# Nanobody side chains at the surface of glycerol-3-phosphate cytidylyltransferase

The target is glycerol-3-phosphate cytidylyltransferase from Staphylococcus aureus, which makes CDP-glycerol for wall teichoic acid synthesis. The site spans helices and loops, mixing aromatic side chains with acidic and basic ones. All structures and effects on binding here are computed, not measured.

Target sequence: MKRVITYGTYDLLHYGHIELLRRAREMGDYLIVALSTDEFNQIKHKKSYYDYEQRKMMLESIRYVDLVIPEKGWGQKEDDVEKFDVDVFVMGHDWEGEFDFLKDKCEVIYLKRTEGISTTKIKQELYGKDAK

Starting nanobody: QVQLQESGGGLVQPGGSLRLSCAASGFTYDFGSMSWVRQAPGEGREWVSSIYEGDDYTFYAKSVKGRFTIARDNVKNTLYLLMDSLKSDDTAVYYCAKRYGDDDGAPYSWGQGTQVTVSS

Folding the sequences together gives this model.
Amino acid sequence: MKRVITYGTYDLLHYGHIELLRRAREMGDYLIVALSTDEFNQIKHKKSYYDYEQRKMMLESIRYVDLVIPEKGWGQKEDDVEKFDVDVFVMGHDWEGEFDFLKDKCEVIYLKRTEGISTTKIKQELYGKDAK
Amino acid sequence: QVQLQESGGGLVQPGGSLRLSCAASGFTYDFGSMSWVRQAPGEGREWVSSIYEGDDYTFYAKSVKGRFTIARDNVKNTLYLLMDSLKSDDTAVYYCAKRYGDDDGAPYSWGQGTQVTVSS
Repeated sequence: MKRVITYGTYDLLHYGHIELLRRAREMGDYLIVALSTDEFNQIKHKKSYYDYEQRKMMLESIRYVDLVIPEKGWGQKEDDVEKFDVDVFVMGHDWEGEFDFLKDKCEVIYLKRTEGISTTKIKQELYGKDAK
Repeated sequence: QVQLQESGGGLVQPGGSLRLSCAASGFTYDFGSMSWVRQAPGEGREWVSSIYEGDDYTFYAKSVKGRFTIARDNVKNTLYLLMDSLKSDDTAVYYCAKRYGDDDGAPYSWGQGTQVTVSS
């Protein structure tokens, strides 16, 4: 079994999220998503539209996702890779290089995101810049 | 926009010490992560150390752990890298970087770098 892990908030799921998850899943046999808790988002000064349980339910409904675990802090990635016997660590290419310290434990891959879509951009297009 | 300026690099003998500074200006929030990233000639960039706001997590690359210390002075908006027990392999340009949050596609701001040379 080849296990893949990726991390994120995954609020307001959109096509770009699904495409990233599909490509991550294709790198192995089992995809783990570490999902930012509401508490962790609060210390990052970040507020999601859906709470953790709602975002978890949505991720668990996606055919490419095999397990959802909580992301509670910046320092858990090394432990998660060991605990879950992770073979492939995947993040978006905007993180390129930052998690290379994991390369002695697993493969590290940075995937290009789908152009022209993000949760931030969708909010801006729906509400305009004045809605903030 | 954040502007980042590194200083404190120079020539030092093996076993020596340096303190790098990164002055940050032009931002009014203390949110986010800051990192030291180095690049030796002909090599890719290596994240050396990061400090993350919120849970006080600090990261060190295995090559520098125990020898380097990252610190942040929020009053002066200055990031430091205290480098002890320097080796020739530490020779590189050292960049300060700030990531604006963890949202998809979040950008980094980069300084211009400061040269550290460790030679006997």

Numbering is sequential along each chain and follows no antibody scheme. In the starting model, the binder's CDR2 lies against target Trp74, while CDR1 meets target His45. In CDR3, Arg99 pairs with target Asp94, and a run of aspartates faces target Lys44, Lys46 and Arg113. Every change is made in the binder, and each candidate is compared with the parent sequence, the best design so far.

## The acidic stretch of CDR3 and the CDR2 aromatics

Asp104→Glu comes out far behind in the prediction. The original aspartate rests against target Arg113 and forms a salt bridge with it. Glutamate keeps the charge and adds a methylene, yet the complex can no longer be modelled reliably, so no new contacts explain the drop.

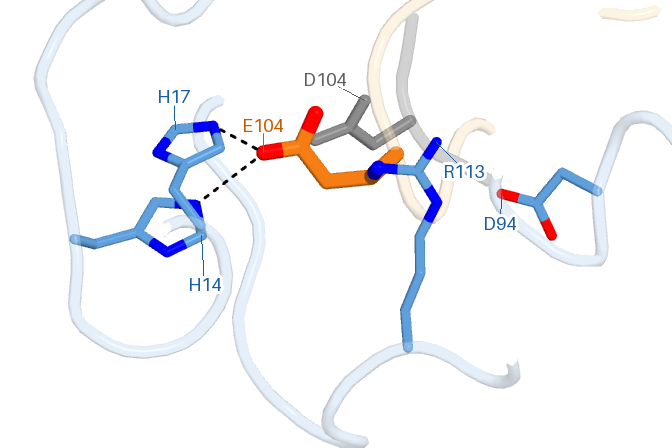
Asp104→Glu, with the old side chain gray, the new one orange, and target His14, His17, Asp94 and Arg113 blue. The close-ups each come from a single predicted structure, whose polar contacts are dashed; the description keeps to bonds found in a majority of the models.

Tyr57→Phe + Asp103→Gly + Asp104→Glu finishes about level with the parent sequence, which stays. Phe57 covers target Trp74 and Gly75 as tyrosine did. Gly103 gives up the salt bridge to target Lys46, while Glu104 trades its salt bridge for hydrogen bonds to target His14, His17 and the Thr119 backbone. These gains and losses may cancel.

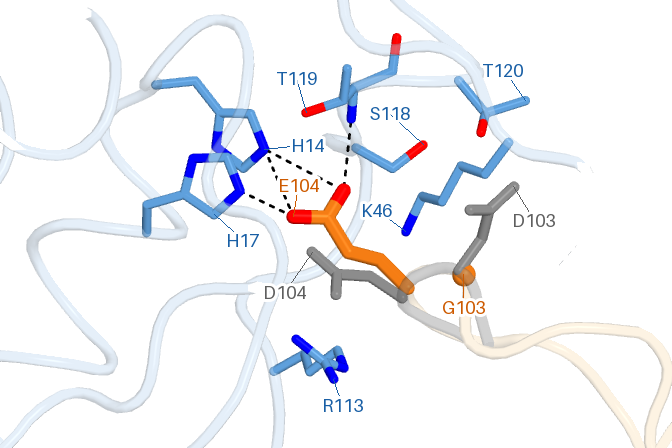
Asp104→Glu and Asp103→Gly near target His14, His17, Lys46, Arg113 and Thr119.

With Phe31→Leu + Asp104→Trp, the candidate falls far behind. Leu31 loses the ring's contact with target His45. Trp104 lies against target Leu20, Met91, Gly92, Leu111 and Arg113 but cannot form a salt bridge. The nanobody shifts and its Asp55 lets go of target Trp74, suggesting that the bulky indole is accommodated at the expense of CDR2.

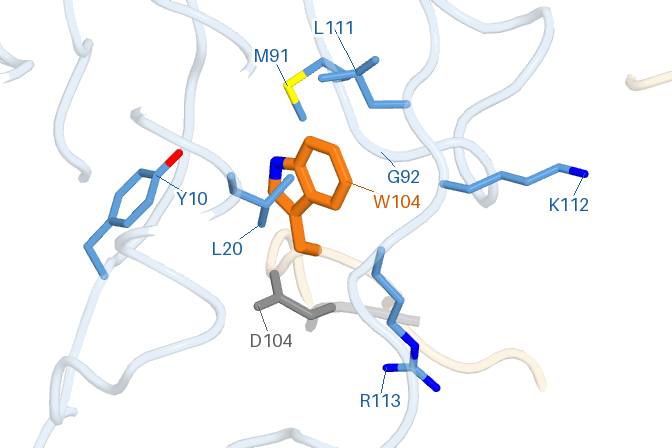
Asp104→Trp with target Leu20, Met91, Gly92, Leu111 and Arg113.

The prediction puts Asp56→Gly + Tyr57→Phe + Pro107→Thr behind. Positions 56 and 107 have no lasting target contact before or after, and position 57 keeps its partners. The cost may lie elsewhere: binder Arg99 loses its hydrogen bond to the target Asp94 backbone, and binder Asp102 parts from target Lys44.

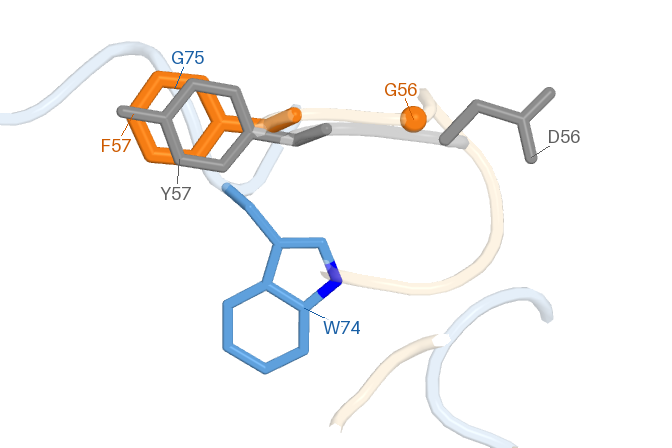
Tyr57→Phe and Asp56→Gly with target Trp74 and Gly75.

Phe31→Tyr + Tyr57→Phe + Asp104→Glu lands far behind. The original residues meet target His45, the Trp74 loop and Arg113, respectively. Each replacement is chemically modest, but together they yield no dependable binding geometry, and the cause cannot be assigned.

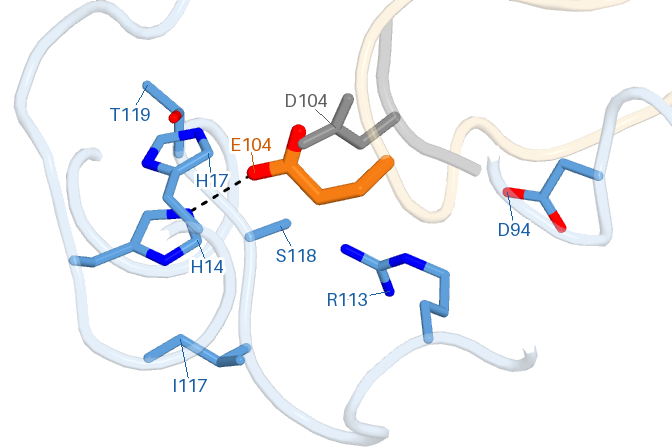
Asp104→Glu with target His14, His17, Asp94 and Arg113.

Tyr57→Phe + Pro107→Thr trails the parent sequence. Phe57 still lies on target Trp74 and Gly75, and Thr107 finds no regular partner. Again binder Arg99 loses its backbone hydrogen bond to target Asp94, and binder Asp102 leaves target Lys44. This rearrangement of CDR3 therefore does not require the change at position 56.

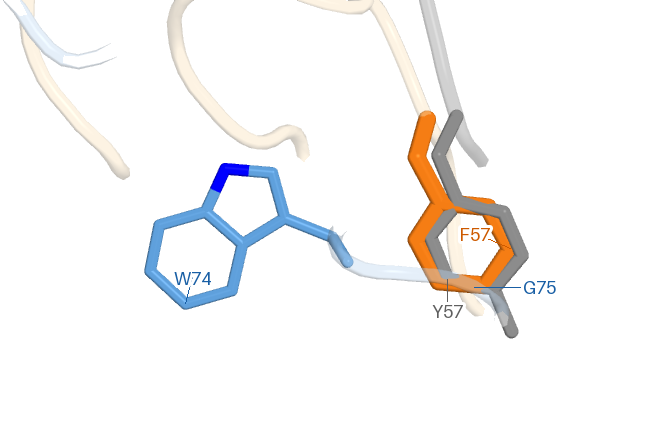
Tyr57→Phe beside target Trp74 and Gly75.

## Around target Trp74, Trp95 and Glu98

Phe31→Tyr + Tyr52→Phe + Asp104→Glu comes out slightly ahead and becomes the parent sequence. Without its hydroxyl, residue 52 stops hydrogen bonding to target Glu98 and nestles among target Trp74, Trp95, Glu98 and Phe99. Binder Ser35 and Ser50 now bond to that glutamate, plausibly satisfying its carboxylate while the ring occupies an aromatic patch. Tyr31 adds contact with target Lys44, and Glu104 keeps the bridge to target Arg113. No single change can be given the credit.

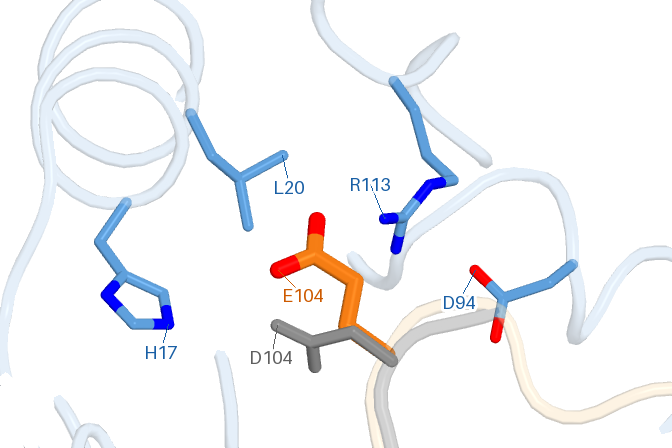
Asp104→Glu with target His17, Leu20, Asp94 and Arg113.

Tyr57→Val + Glu104→Gln drops far behind in the prediction. Valine still touches target Trp74 and Gly75 but lacks tyrosine's hydrogen bond to target Glu78. Neutral Gln104 leaves target Arg113 for Ser118 and Thr120. The salt bridges from binder Arg99 to target Asp94 and binder Asp102 to target Lys44 also disappear, so a broad loss of charge pairing may be responsible.

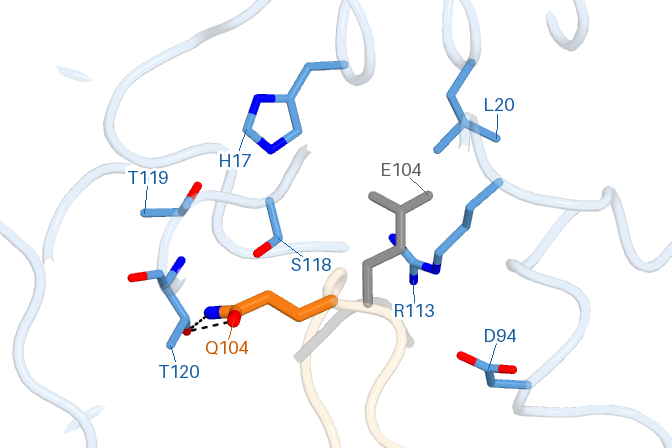
Glu104→Gln with target Arg113, Ser118, Thr119 and Thr120.

For Glu53→Val + Arg99→Trp, the result is far behind. Glu53 only grazes target Trp74 in the parent sequence, whereas Arg99 engages both the side chain and backbone of target Asp94 and leans on target Trp95. Losing arginine seems the likelier cause, though the candidate has no trustworthy placement to inspect.

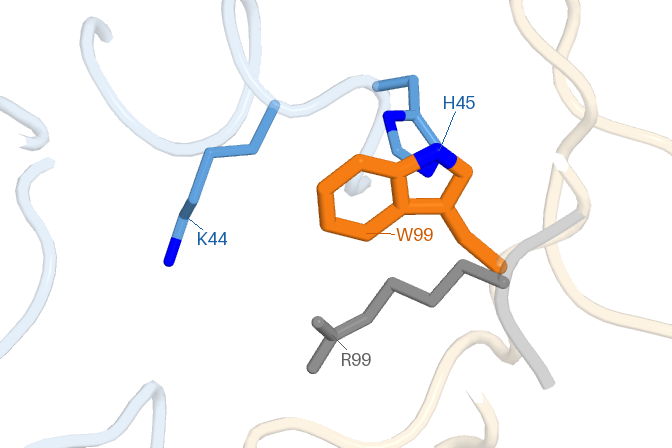
Arg99→Trp with target Lys44 and His45, the old binder overlaid on the new pose.

Gly32→Ile + Tyr57→Phe moves ahead, and both changes are carried forward. Where glycine made no stable contact, isoleucine reaches target Lys44 and Trp74. Phe57 forfeits the hydrogen bond to target Glu78 but adds target Phe101 to its contacts with Trp74 and Gly75. Fuller nonpolar coverage around that tryptophan is a reasonable explanation, although the changes are not tested apart.

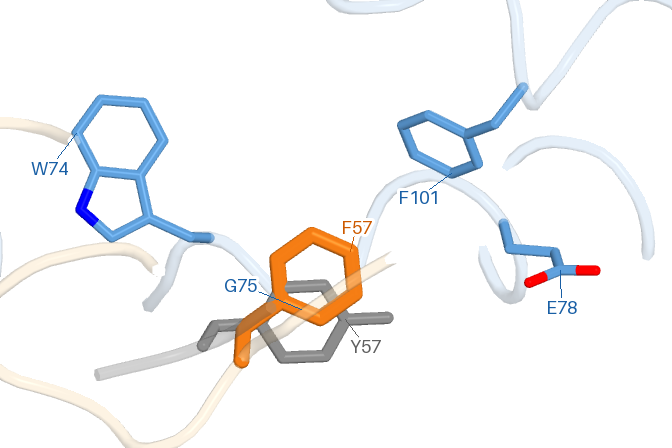
Tyr57→Phe with target Trp74, Gly75, Glu78 and Phe101.

Phe57→Ala comes out behind. The methyl group still touches target Trp74 but no longer reaches Gly75 or Phe101, and binder Ser33 and Ser35 lose their hydrogen bonds to target Glu98. The ring appears both to cover this surface and to help seat the polar contacts nearby.

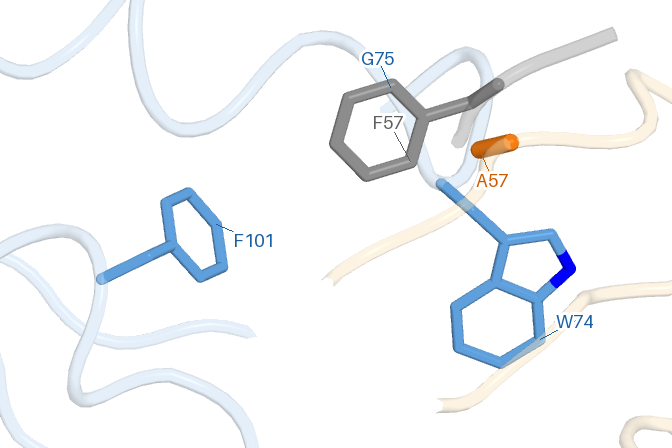
Phe57→Ala with target Trp74, Gly75 and Phe101.

Ile32→Gly + Phe52→Tyr + Glu104→Asp, a return to the starting residues at these positions, ends far behind. Gly32 hardly reaches target Trp74. Tyr52 regains its hydrogen bond to target Glu98 but loses target Phe99, and binder Ser35 and Ser50 release the glutamate. Asp104 bonds to target His17 and pairs with Arg113, which apparently cannot make up for those losses.

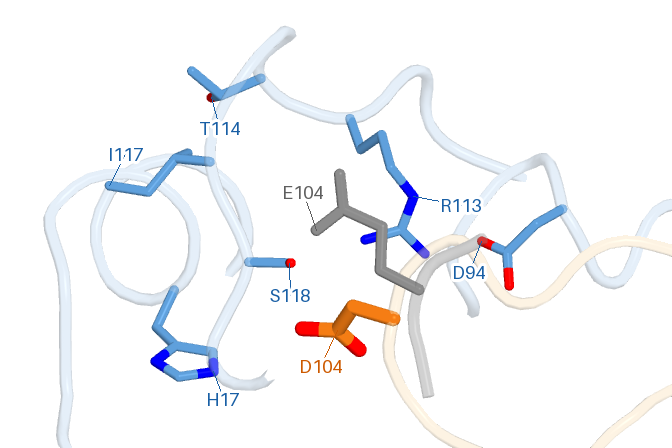
Glu104→Asp with target His17, Asp94, Arg113 and Ser118.

## CDR3 and CDR1 between the target's lysines and acids

The candidate Gly101→Asn + Asp102→Gln + Glu104→Asp falls behind. Asn101 gains hydrogen bonds to the backbone of target Lys44 and His45. However, Gln102 lacks the salt bridges to target Lys44 and Lys46, binder Asp103 also loses its bridge to the latter, and residue 104 leaves target Arg113. Neutral hydrogen bonds seem a poor exchange for a carboxylate between the lysines.

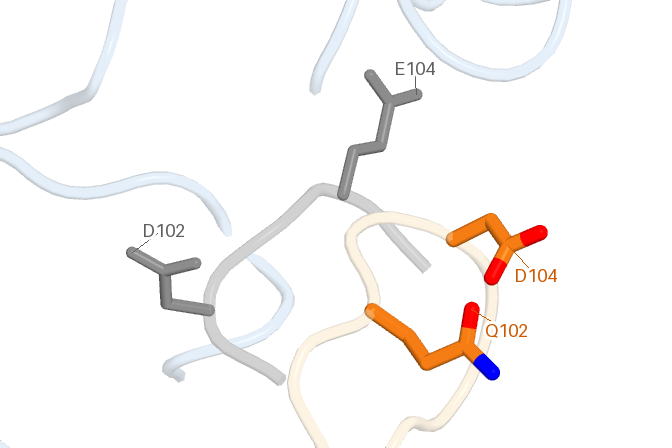
Asp102→Gln and Glu104→Asp, with the old binder overlaid on the new pose.

Tyr29→Pro + Asp103→Gly + Glu104→Pro roughly ties in the prediction and is not kept. Neither residue at position 29 holds a contact, and Pro104 rests on target Arg113 as glutamate did. Gly103 drops the salt bridge to target Lys46, while binder Tyr31 and Glu53 gain hydrogen bonds to target His45. The charges at 103 and 104 look dispensable in this combination.

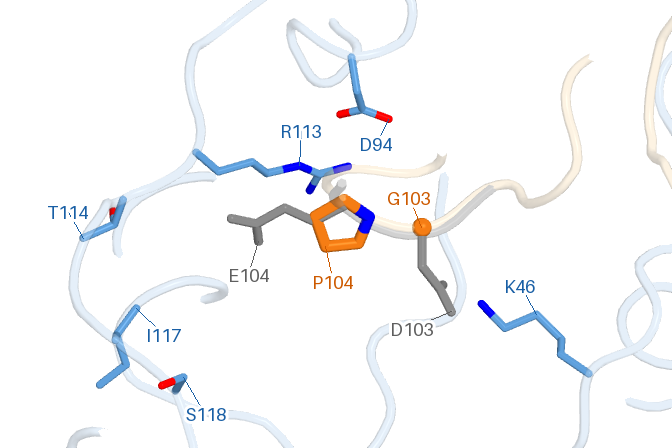
Glu104→Pro and Asp103→Gly with target Lys46, Asp94 and Arg113.

Ser33→His puts the candidate far behind. Histidine preserves serine's hydrogen bond to target Glu98 and adds contact with target Trp95, but the neighboring binder Ile32 comes off target Lys44 and Trp74. The larger side chain probably crowds CDR1 out of its earlier position.

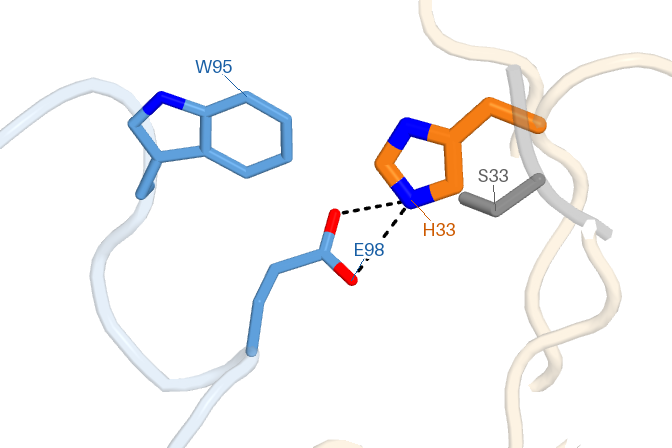
Ser33→His beside target Trp95 and Glu98.

Asp103→Gly + Pro107→Thr edges slightly ahead, giving a new parent sequence. Gly103 loses the bridge to target Lys46 and only brushes target Asp94 and Arg113, while position 107 remains without a steady partner. Elsewhere, binder Phe52 gains contact with target Trp95, binder Arg99 settles against target Asp94, and the binder's Tyr29 backbone bonds to target His45. Other contacts are lost, but a more flexible CDR3 may allow a marginally better overall fit.

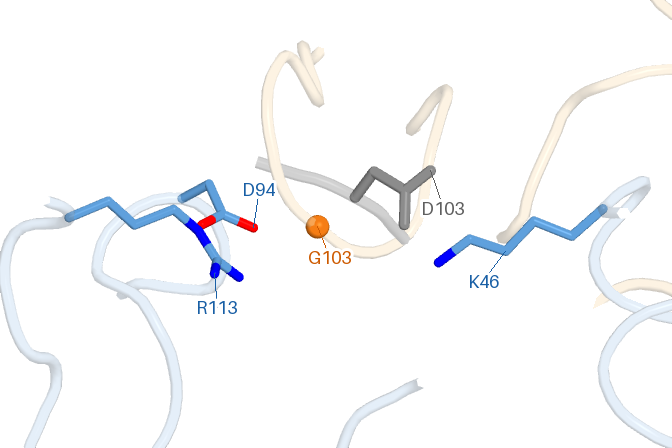
Asp103→Gly with target Lys46, Asp94 and Arg113.

## The flanks of CDR3 and the CDR2 turn

Arg99→Trp on its own comes out far behind in the prediction, with no reliable arrangement of the complex. Arginine lies along target Asp94 and Trp95, offering the aspartate a positive charge and a hydrogen bond to its backbone. A rigid, neutral indole presumably cannot reproduce that combination.

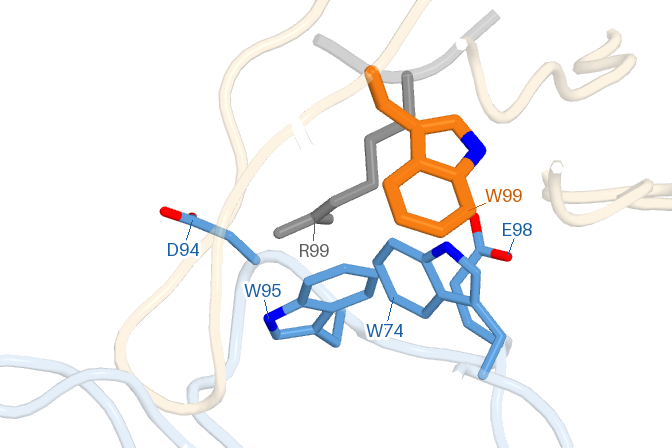
Arg99→Trp with target Trp74, Asp94, Trp95 and Glu98.

Asp56→Gly finishes slightly ahead and is kept. Neither residue makes lasting contact with the target. Binder Glu53 replaces the binder's Tyr29 backbone as a hydrogen-bond partner of target His45. Glycine may ease the CDR2 turn, but the contacts do not clearly explain the gain.

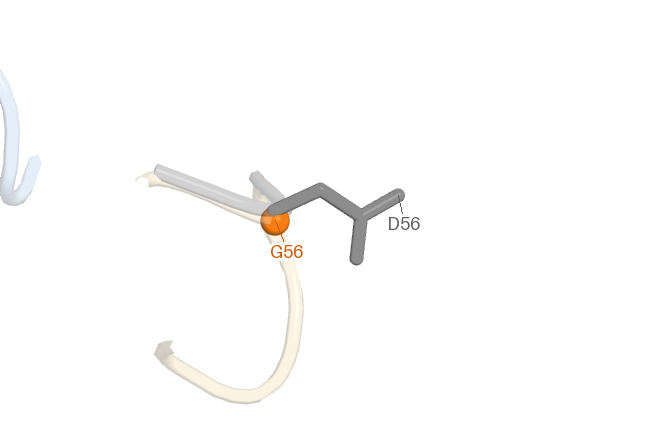
Asp56→Gly, with no target residue close enough to be drawn.

Glu104→His + Tyr108→Asn falls far behind. In the parent sequence, Glu104 touches target Ser118 and bonds to target His14 and the Thr119 backbone, while Tyr108 bonds to target Glu98. Histidine removes a negative charge and asparagine has less reach than tyrosine, but without a credible model of the complex, either or both could be responsible.

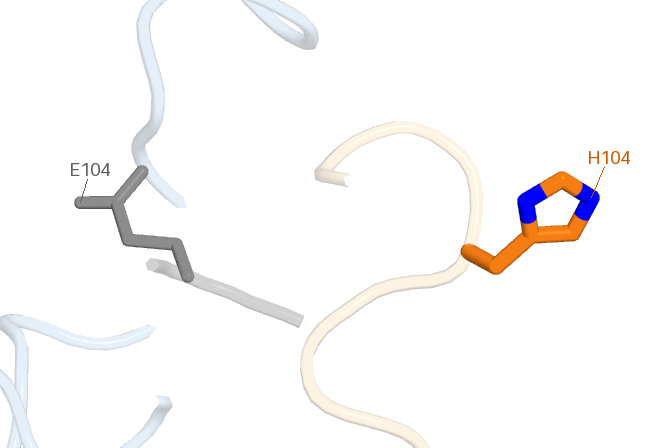
Glu104→His, with the old binder overlaid on the new pose.

## The whole interface

The best design carries Phe31→Tyr + Gly32→Ile + Tyr52→Phe + Asp56→Gly + Tyr57→Phe + Asp103→Gly + Asp104→Glu + Pro107→Thr. It comes out far ahead of the starting nanobody in the prediction, and its interface is modelled with confidence.

Final sequence: QVQLQESGGGLVQPGGSLRLSCAASGFTYDYISMSWVRQAPGEGREWVSSIFEGDGFTFYAKSVKGRFTIARDNVKNTLYLLMDSLKSDDTAVYYCAKRYGDGEGATYSWGQGTQVTVSS

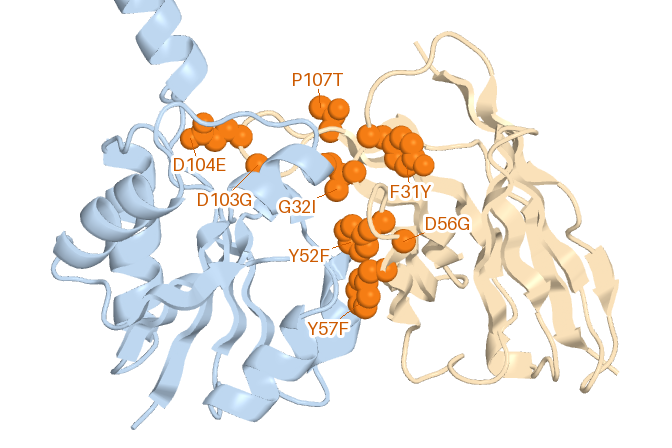
The final complex, with the target pale blue, the binder pale orange, and side chains that differ from the start as orange spheres.

The predictions favor nonpolar coverage of the target's aromatic patch. Binder Ile32 lies on target Trp74, binder Phe52 on target Trp74, Trp95 and Phe99, and binder Phe57 on target Trp74, Gly75 and Phe101. Beside this patch, target Glu98 is met by hydroxyls from binder Ser33, Ser35, Ser50 and Tyr108. The favored charges are arginine at binder position 99, facing target Asp94, and aspartate at 102, facing target Lys44 and Lys46. Glycine is acceptable at binder positions 56 and 103.

The predictions argue against bulk at binder position 33, a small side chain at 57 and tryptophan at 99. Combinations that neutralize 102, put tryptophan at 104 or shorten 108 also fare poorly. Context matters, since binder Phe57, Glu104 and Thr107 each appear in candidates that fall behind as well as in the best design. The favored combinations add contact around target Trp74 while keeping binder Arg99 and Asp102 paired with their opposite charges.